# Worked Designs: A Nanobody Against a LuxR-Type Regulator

The target is a LuxR family transcriptional regulator from Pseudomonadota, shown here as what may be one domain of it. LuxR-type proteins are bacterial transcription factors that typically bind DNA through a helix-turn-helix domain.

Target sequence: MLGPGVDKGDLPKFTKRELDVLSWTSQGKTAWEVSVILGMSEKTVNFHLGNAMRKLGVTSKHQAVLKCVAAGLL

The binder is a nanobody of 120 residues, numbered sequentially along the chain.

Starting design: QVQLQESGGGLVQAGGSLRLSCAASGSIGGIHAAGWYRQAPGKQRELVAHSPNEGLLTYADSVKGRFTISRDNAKNTVYLQMNSLKPEDTAVYYCNAALDDSPDYVTLYWGQGTQVTVSS

Co-folded model of the target and the binder:
């Protein structure tokens, strides 16, 4: 990377579905609301959210969203 | 291969305007989220404006009403219109953007920065 220095908090790569779920969650949508918006089951929404949380090493969706918003990903 | 390049910086008198551009180059499918940050000498980098993939634009309090973030998705370019510039806006301005740079993933990139200097 040739821009500003990168700290240890750099984000992992996310799939497009993980990013979509994170994005709507960051705007206060529940898993059910996200499922309706994206046209998938709540189970699938929670699967993507869980994967994103695992990649970030966090145990709550609020922590996941906070990390991603702070980095400018969302 | 994938890069962000800022342009449009320079020297301007207080009260003037500048339009910064941030062009994404390389093979990408589009821009998800994008933002502008600035860093003055001896200070930490701060958020100036952010355009999320979905939702409301965010601005630093110090620039609200004077700066506007926008996009041209056809050109994969993000803009910062800066009006009513003040000397305290002097900084290196950086863009970042979450780019659709592969079939499966989105990646966050940073530009190299462009200098904005506002004289009194």

Every structure and every verdict below is computed; nobody has measured binding for any of these designs.

In the starting model, CDR3 lies along the target's loop from Lys13 to Thr15 and the start of the helix at Lys16. Binder Tyr105 packs against target Lys13, Phe14 and Thr15. Val106 pairs backbone to backbone with Phe14 and touches Leu19, while Asp100 forms a salt bridge with Lys16. On the other side, CDR1 and CDR2 cover Leu19, Trp24, Gln27 and the target's C-terminal Gly72 and Leu74. The side chain of binder Asn96 hydrogen-bonds to the backbone of target Ala71.

Each design below changes the working design, meaning the best one so far.

## Ala33Pro/Val106Ile

Problem: Two substitutions enter the starting design, Ala33Pro in CDR1 and Val106Ile in CDR3. Does the pair help?

Solution: The pair is disfavored by the calculation, so the starting design remains the working design. Pro33 packs on target Leu19 where Ala33 packed on Leu74. Ile106 keeps the backbone pairing with Phe14 and adds contact with Lys16. Meanwhile His50 loses Gly72 and Leu108 loses Ala71. These mixed changes don't settle which substitution is responsible.

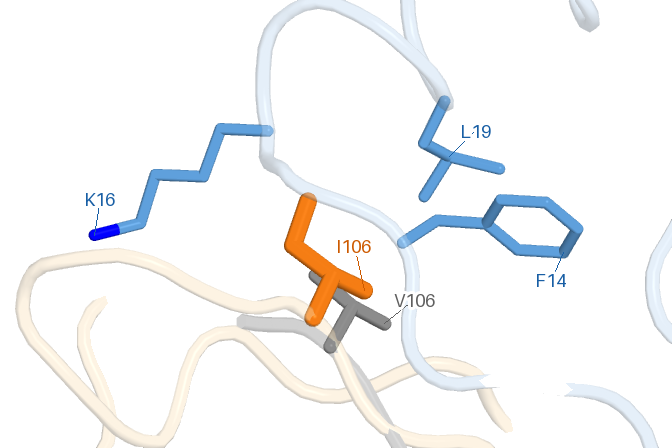
Close-up of Val106Ile with target Phe14, Lys16 and Leu19; the old side chain is gray, the new one orange and the target's residues blue. Only one of the repeated predictions is pictured each time, with dashes for its possible hydrogen bonds; the discussion ignores those that don't recur across predictions.

## Pro52Leu/Val106Ile

Problem: Val106Ile now comes with Pro52Leu, in CDR2. What does the calculation make of this combination?

Solution: It is neither favored nor disfavored, and the working design stays. Pro52 makes only slight contact with target Leu74, whereas Leu52 packs on both Ser23 and Leu74. The pose shifts, however: Glu54 gives up Trp24 and Ala33 gives up Leu74. Gains and losses plausibly offset each other.

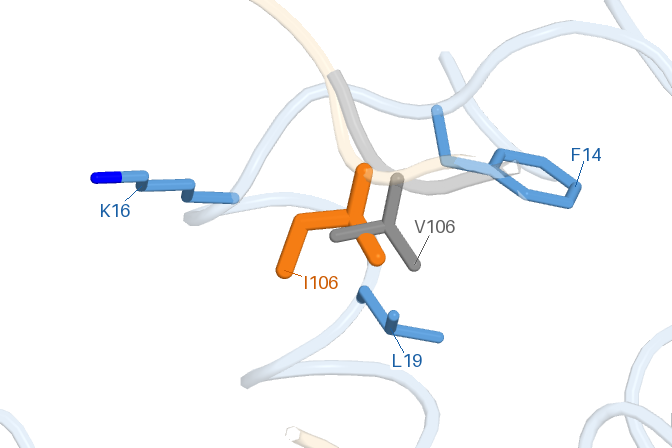
Close-up of Val106Ile, here alongside Pro52Leu, with target Phe14, Lys16 and Leu19.

## Pro103Leu/Tyr105Val

Problem: Both substitutions fall in CDR3, where Pro103Leu and Tyr105Val exchange a proline and an aromatic for aliphatic side chains. How does the design fare?

Solution: The calculation disfavors it, and the working design is unchanged. Before, the backbone of Pro103 hydrogen-bonds to target Lys16, and Tyr105 packs on Lys13, Phe14 and Thr15. Afterward the predicted pose is too uncertain to read contacts from. Valine's smaller, non-aromatic surface may cover this stretch less well, though the two changes aren't separated.

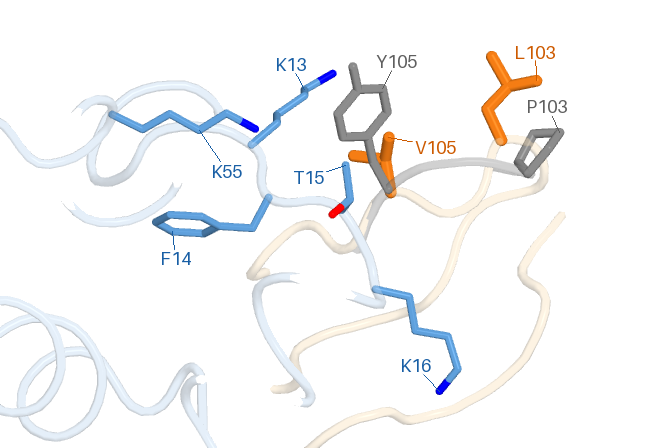
Close-up of Tyr105Val and Pro103Leu with target Lys13, Phe14, Thr15, Lys16 and Lys55.

## Ala33Pro/Leu56Ile/Val106Ile

Problem: Ala33Pro and Val106Ile return, joined by Leu56Ile in CDR2. Does the third substitution change the picture?

Solution: The verdict is level with the working design, which is retained. Leu56 has no steady contact at first; the backbone of Ile56 hydrogen-bonds to target Gln27. Pro33 again touches Leu19, and Tyr37 gains a side-chain hydrogen bond to the backbone of Gly72. Against that, the pose shifts and Pro103 loses its bond to Lys16. The contacts offer no clear reason for the balance.

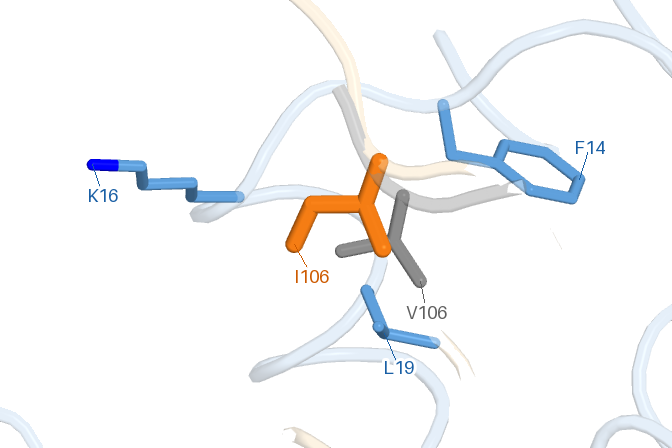
Close-up of Val106Ile, in the design with Ala33Pro and Leu56Ile, with target Phe14, Lys16 and Leu19.

## Ser102Asp/Pro103Val

Problem: Ser102Asp adds a negative charge to CDR3, and Pro103Val replaces its neighbor. Does a lysine-rich surface reward this?

Solution: The calculation shows no real preference, and the working design stands. Ser102 loses its backbone hydrogen bond to target Lys16, and Asp102 makes only light contact with Lys13 and Lys16. Val103 keeps the backbone bond to Lys16 that Pro103 had. The added charge may simply stand in for the lost bond.

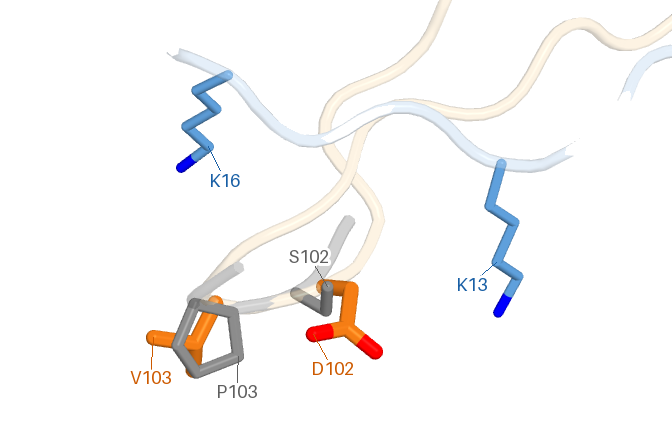
Close-up of Pro103Val and Ser102Asp with target Lys13 and Lys16.

## Ala33Pro/Gly55Phe/Val106Ile

Problem: Here Ala33Pro and Val106Ile are accompanied by Gly55Phe, which puts a large aromatic in CDR2. What follows?

Solution: This design is disfavored, so the working design doesn't change. Phe55 packs on target Trp24, where Gly55 only grazed Gln27. Yet the pose shifts, and neighboring Glu54 loses both its packing on Trp24 and its backbone hydrogen bond to Gln27. The bulky ring perhaps displaces Glu54 rather than adding to it.

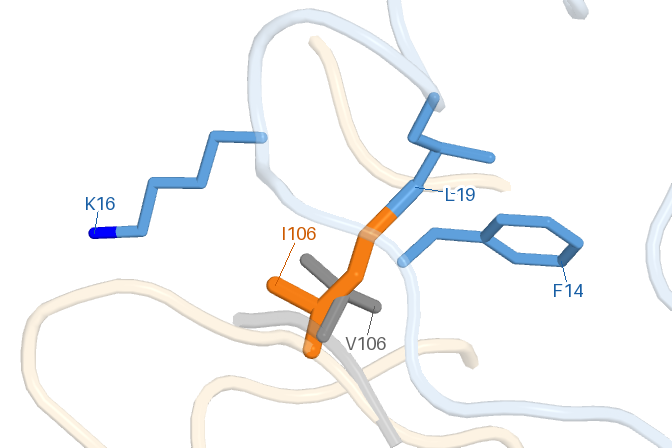
Close-up of Val106Ile, in the design with Ala33Pro and Gly55Phe, with target Phe14, Lys16 and Leu19.

## Ala33Pro/His50Ser/Tyr105Asp

Problem: Ala33Pro is combined with His50Ser in CDR2 and Tyr105Asp in CDR3. Can the interface absorb all three?

Solution: The calculation strongly disfavors the design, and the working design is kept. His50 had packed on target Gly72 and Leu74, and Tyr105 on Lys13, Phe14 and Thr15. No trustworthy pose replaces those contacts. Two large side chains give way to small ones, a likely loss of buried surface, but their shares can't be divided.

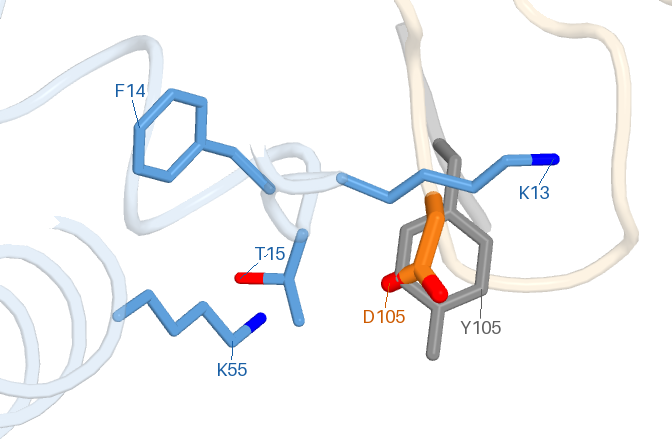
Close-up of Tyr105Asp with target Lys13, Phe14, Thr15 and Lys55.

## Ala33Pro/Pro52Leu

Problem: Two substitutions already seen in separate designs, Ala33Pro and Pro52Leu, now appear together, with Val106 left alone. Is the pair better than the working design?

Solution: It is strongly favored by the calculation and becomes the working design. Pro33 packs on target Leu19, and Leu52 packs on Gln27 and Leu74. Leu56 also reaches Gln27, while the side chains of Tyr37 and Asn96 both hydrogen-bond to the backbone of Gly72. Leucine's larger greasy surface probably helps, but the credit belongs to the pair.

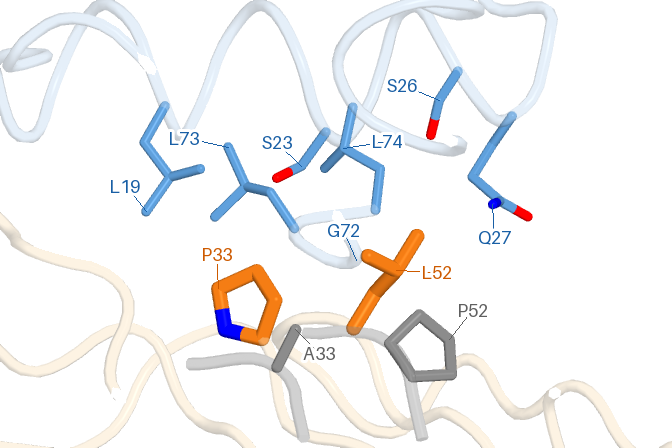
Close-up of Ala33Pro and Pro52Leu with target Leu19, Ser23, Ser26, Gln27, Gly72, Leu73 and Leu74.

## Gly55Phe/Leu56Ile/Val106Ile

Problem: With Pro33 and Leu52 in place, the design takes on Gly55Phe, Leu56Ile and Val106Ile. Does the new background alter how they score?

Solution: The set is favored, and it replaces the working design. The contacts don't say why. Phe55 has no steady partner on the target, Ile56 packs on Trp24 and Gln27 just as Leu56 did, and Ile106 repeats the contacts of Val106. The salt bridge from Asp100 to Lys16 even disappears, as does Tyr105's contact with Phe14.

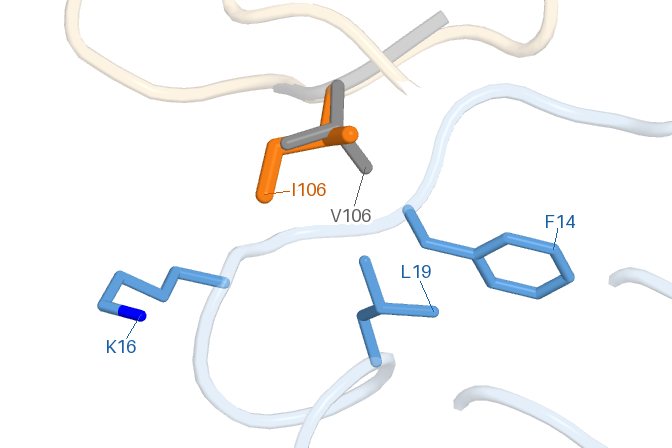
Close-up of Val106Ile, in the design with Gly55Phe and Leu56Ile, with target Phe14, Lys16 and Leu19.

## Leu52His/Tyr109Lys

Problem: Leu52His makes a CDR2 position polar, and Tyr109Lys brings a positive charge to the end of CDR3. How do they rate?

Solution: Together they are strongly disfavored, and the working design remains. His52 gains a hydrogen bond to target Gln27 and touches Leu74, but gives up Leu52's packing on Ser23 and Gln27. Tyr109 had packed on target Lys8; Lys109 has no steady contact, perhaps because like charges repel.

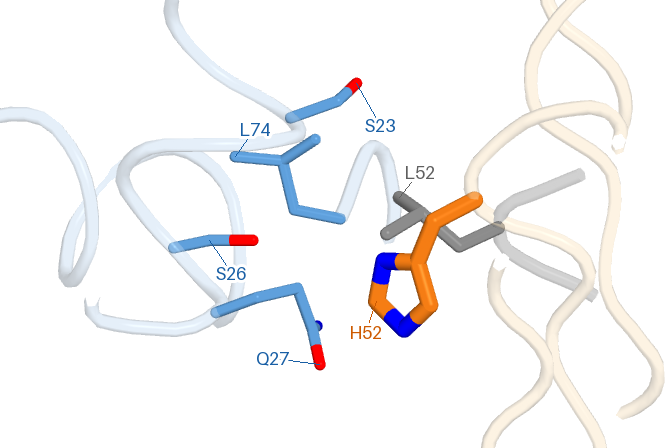
Close-up of Leu52His with target Ser23, Ser26, Gln27 and Leu74.

## Pro33Ile/His50Gln/Asp104Tyr

Problem: One substitution is made in each CDR: Pro33Ile, His50Gln and Asp104Tyr. Does the interface tolerate them?

Solution: The calculation disfavors the trio, leaving the working design as it was. Ile33 keeps target Leu73 but loses Leu19. Gln50 preserves both of His50's contacts, the hydrogen bond to the backbone of Leu73 and the packing on Leu74. Tyr104 makes the same faint contacts as Asp104. The lost Leu19 contact may matter, but so little changes that the cause stays open.

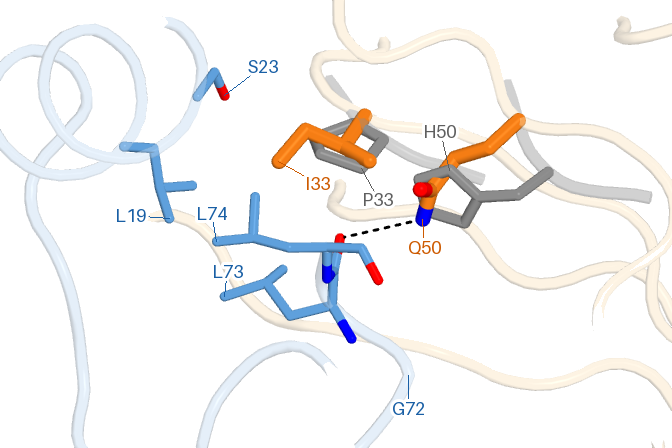
Close-up of Pro33Ile and His50Gln with target Leu19, Ser23, Gly72, Leu73 and Leu74.

## Pro33Trp

Problem: A single substitution, Pro33Trp, places the largest natural side chain in CDR1. What happens?

Solution: It is strongly disfavored, and the working design holds. Pro33 packs on target Leu19 and Leu73; with Trp33 the prediction no longer settles on a reliable pose. Since nothing else changes, the effect belongs to this position, and the likely reason is size.

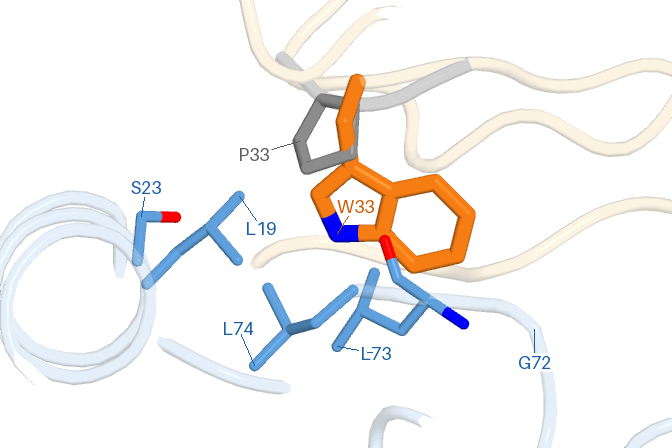
Close-up of Pro33Trp, laid onto the earlier design's pose, with target Leu19, Ser23, Gly72, Leu73 and Leu74.

## Asn96Thr/Ile106His

Problem: Two CDR3 positions change, Asn96Thr and Ile106His. Do the replacements serve as well?

Solution: The calculation strongly disfavors them, so the working design is retained. On paper the contacts survive: Thr96 still hydrogen-bonds to the backbone of target Gly72, and His106 still pairs with Phe14 and packs on Lys16 and Leu19. Tyr37, however, loses its bond to Gly72. Polar histidine against greasy Leu19 is a possible reason.

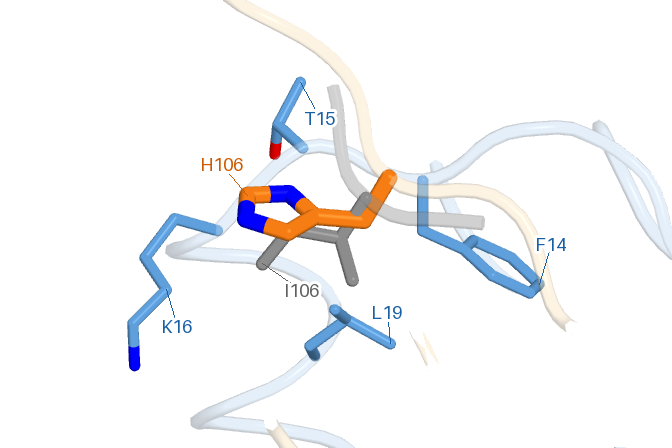
Close-up of Ile106His with target Phe14, Thr15, Lys16 and Leu19.

## Thr107Phe

Problem: Thr107Phe stands alone, exchanging a small polar CDR3 residue for an aromatic one. Is it an improvement?

Solution: The substitution is favored by the calculation and enters the working design. Thr107 only skims target Lys8 and Lys13, whereas Phe107 packs on Pro12 and Lys13. The larger aromatic surface probably accounts for the gain, which here is due to one residue.

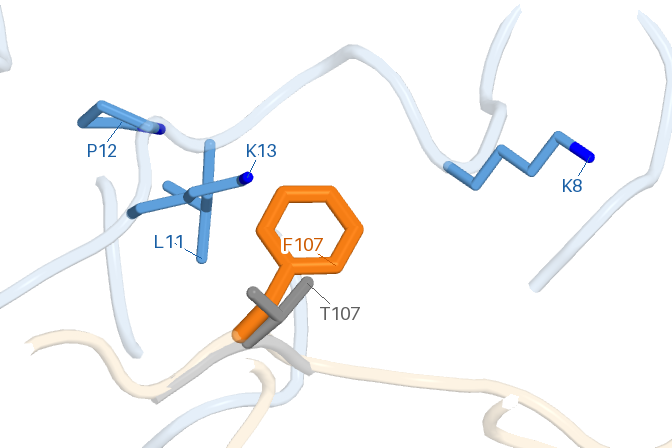
Close-up of Thr107Phe with target Lys8, Leu11, Pro12 and Lys13.

## Ile106Val

Problem: Ile106Val undoes one earlier substitution in CDR3. Does the working design depend on that isoleucine?

Solution: Apparently not: the calculation rates the two about equally, and the working design keeps Ile106. Either residue pairs with the backbone of target Phe14 and packs on Lys16 and Leu19. The side chains are similar in size and greasiness, which fits the result.

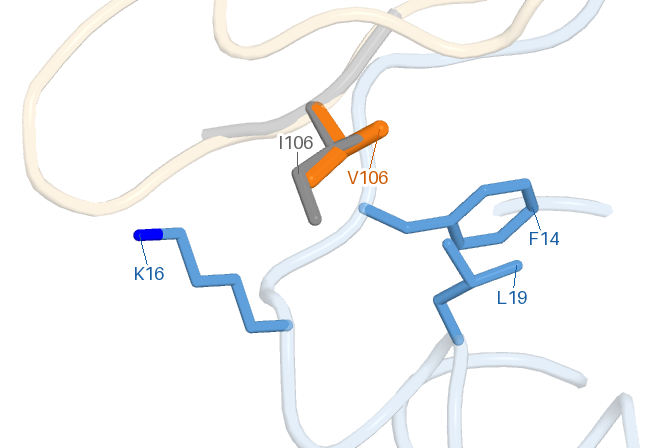
Close-up of Ile106Val with target Phe14, Lys16 and Leu19.

## Leu52Val/Asn53Asp/Tyr105Phe

Problem: Three modest substitutions are combined: Leu52Val and Asn53Asp in CDR2, and Tyr105Phe in CDR3. Do they add up to much?

Solution: They do, and the design is strongly disfavored; the working design stays. Val52 only brushes target Ser23 and Gln27, which Leu52 packs on. Phe105 retains Lys13 and Thr15, and residue 53 has no steady contact either way. Valine's shorter side chain is a plausible culprit, though not an isolated one.

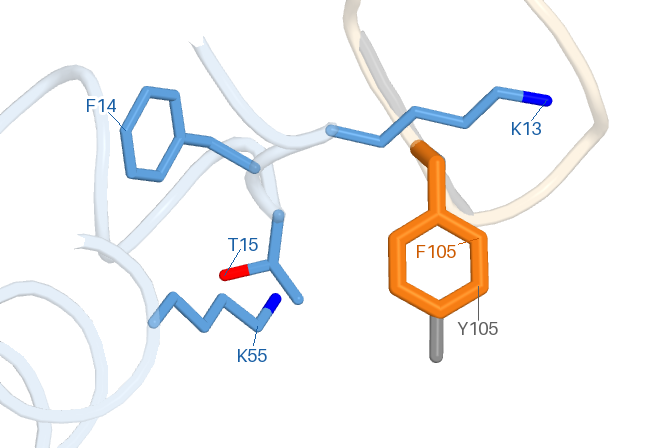
Close-up of Tyr105Phe with target Lys13, Phe14, Thr15 and Lys55.

## Pro33His/Asn96Asp/Phe107Leu

Problem: Pro33His, Asn96Asp and Phe107Leu alter CDR1 and both ends of CDR3. How does the calculation respond?

Solution: It strongly disfavors the design, and nothing is carried forward. Pro33 had packed on target Leu19, Asn96 had bonded to the backbone of Gly72, and Phe107 had covered Pro12 and Lys13. No dependable pose remains. Asp96 brings a negative charge in place of a neutral amide, one possible reason among three changes.

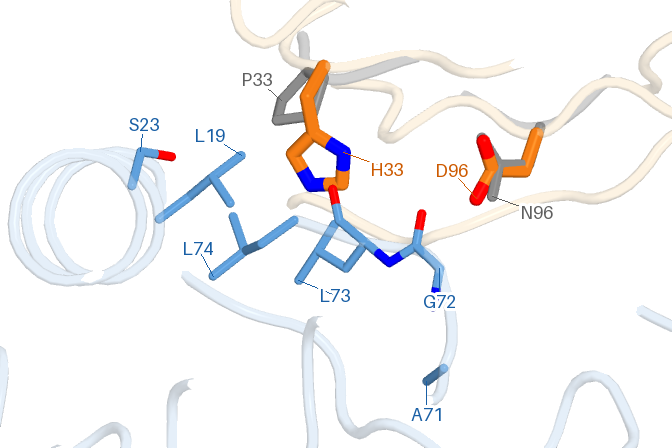
Close-up of Pro33His and Asn96Asp, laid onto the earlier design's pose, with target Leu19, Ser23, Ala71, Gly72, Leu73 and Leu74.

## Leu52Arg

Problem: Leu52Arg, on its own, puts a long charged side chain in CDR2. Does the extra reach pay?

Solution: This substitution is strongly disfavored, and the working design is unchanged. Arg52 hydrogen-bonds to target Ser23 and packs on Leu74, but Leu52's packing on Ser23 and Gln27 goes. Pro33 also loses Leu19, and Tyr37 its bond to Gly72. A charge where a greasy side chain fits is the likely problem.

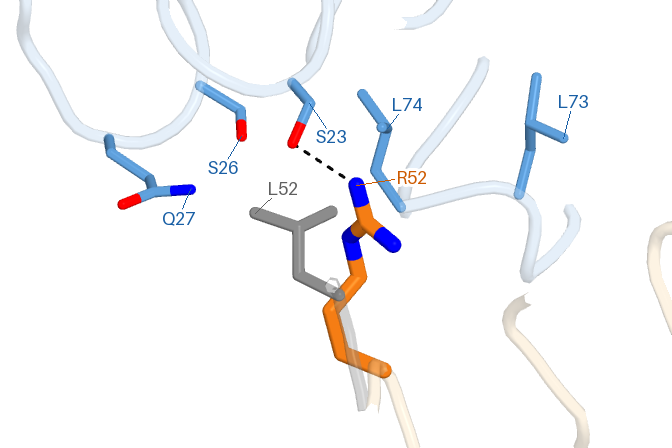
Close-up of Leu52Arg with target Ser23, Ser26, Gln27, Leu73 and Leu74.

## Ala98Phe

Problem: Ala98Phe, another lone substitution, enlarges a small CDR3 residue. Is there room?

Solution: The calculation strongly disfavors it, and the working design stands. Ala98 lies close to target Leu19 and Leu73 with only light contact; Phe98 leaves no confident pose to inspect. The aromatic ring is probably too large for this spot.

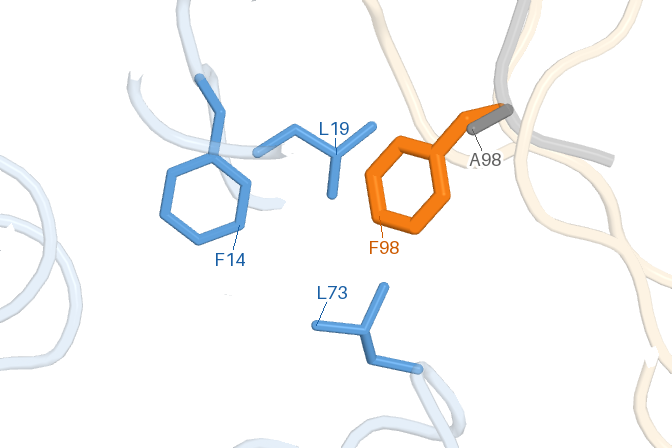
Close-up of Ala98Phe with target Phe14, Leu19 and Leu73.

## The Best Design

The overall best is the design completed by Thr107Phe. Relative to the start it carries Ala33Pro/Pro52Leu/Gly55Phe/Leu56Ile/Val106Ile/Thr107Phe, and the calculation strongly favors it over that start. Its interface is predicted with confidence, and includes a salt bridge from binder Asp101 to target Lys13.

Best design: QVQLQESGGGLVQAGGSLRLSCAASGSIGGIHPAGWYRQAPGKQRELVAHSLNEFILTYADSVKGRFTISRDNAKNTVYLQMNSLKPEDTAVYYCNAALDDSPDYIFLYWGQGTQVTVSS

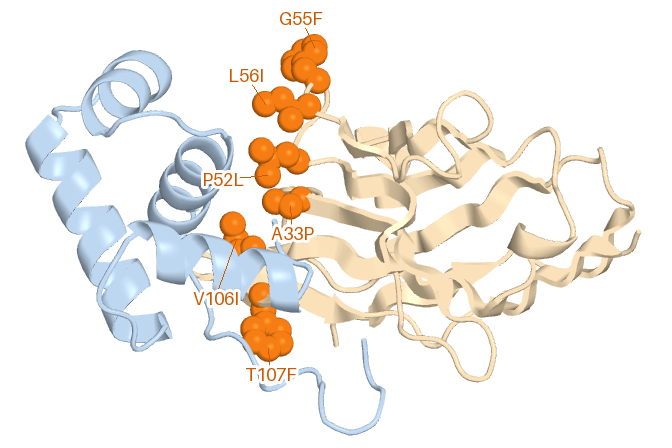
The whole final complex, with the target in pale blue, the binder in pale orange and the side chains that differ from the start as orange spheres.

## What This Target Wants From a Binder

The predictions favor a compact, greasy CDR1 and CDR2 surface against target Leu19, Ser23, Gln27 and the C-terminal leucines. Position 52 suits leucine: arginine fails alone, and histidine and valine fail in company. Position 33 suits proline once Leu52 is present; tryptophan fails alone, while isoleucine and histidine appear only in disfavored sets.

In CDR3, position 106 needs a branched aliphatic residue, with valine and isoleucine about equal. Position 107 gains from phenylalanine against target Pro12 and Lys13. Position 98 should stay small. Keeping Tyr105, and Asn96 for its bond to the target's backbone, is the safer choice, since every replacement tried sits in a disfavored set, though never alone. The same caution covers His50.

The value of Phe55 and Ile56 is less certain, because they are favored only as part of a set. What the predictions advise against is bulk at 33 or 98 and charge at 52. They also warn that a new hydrogen bond does not necessarily repay lost packing.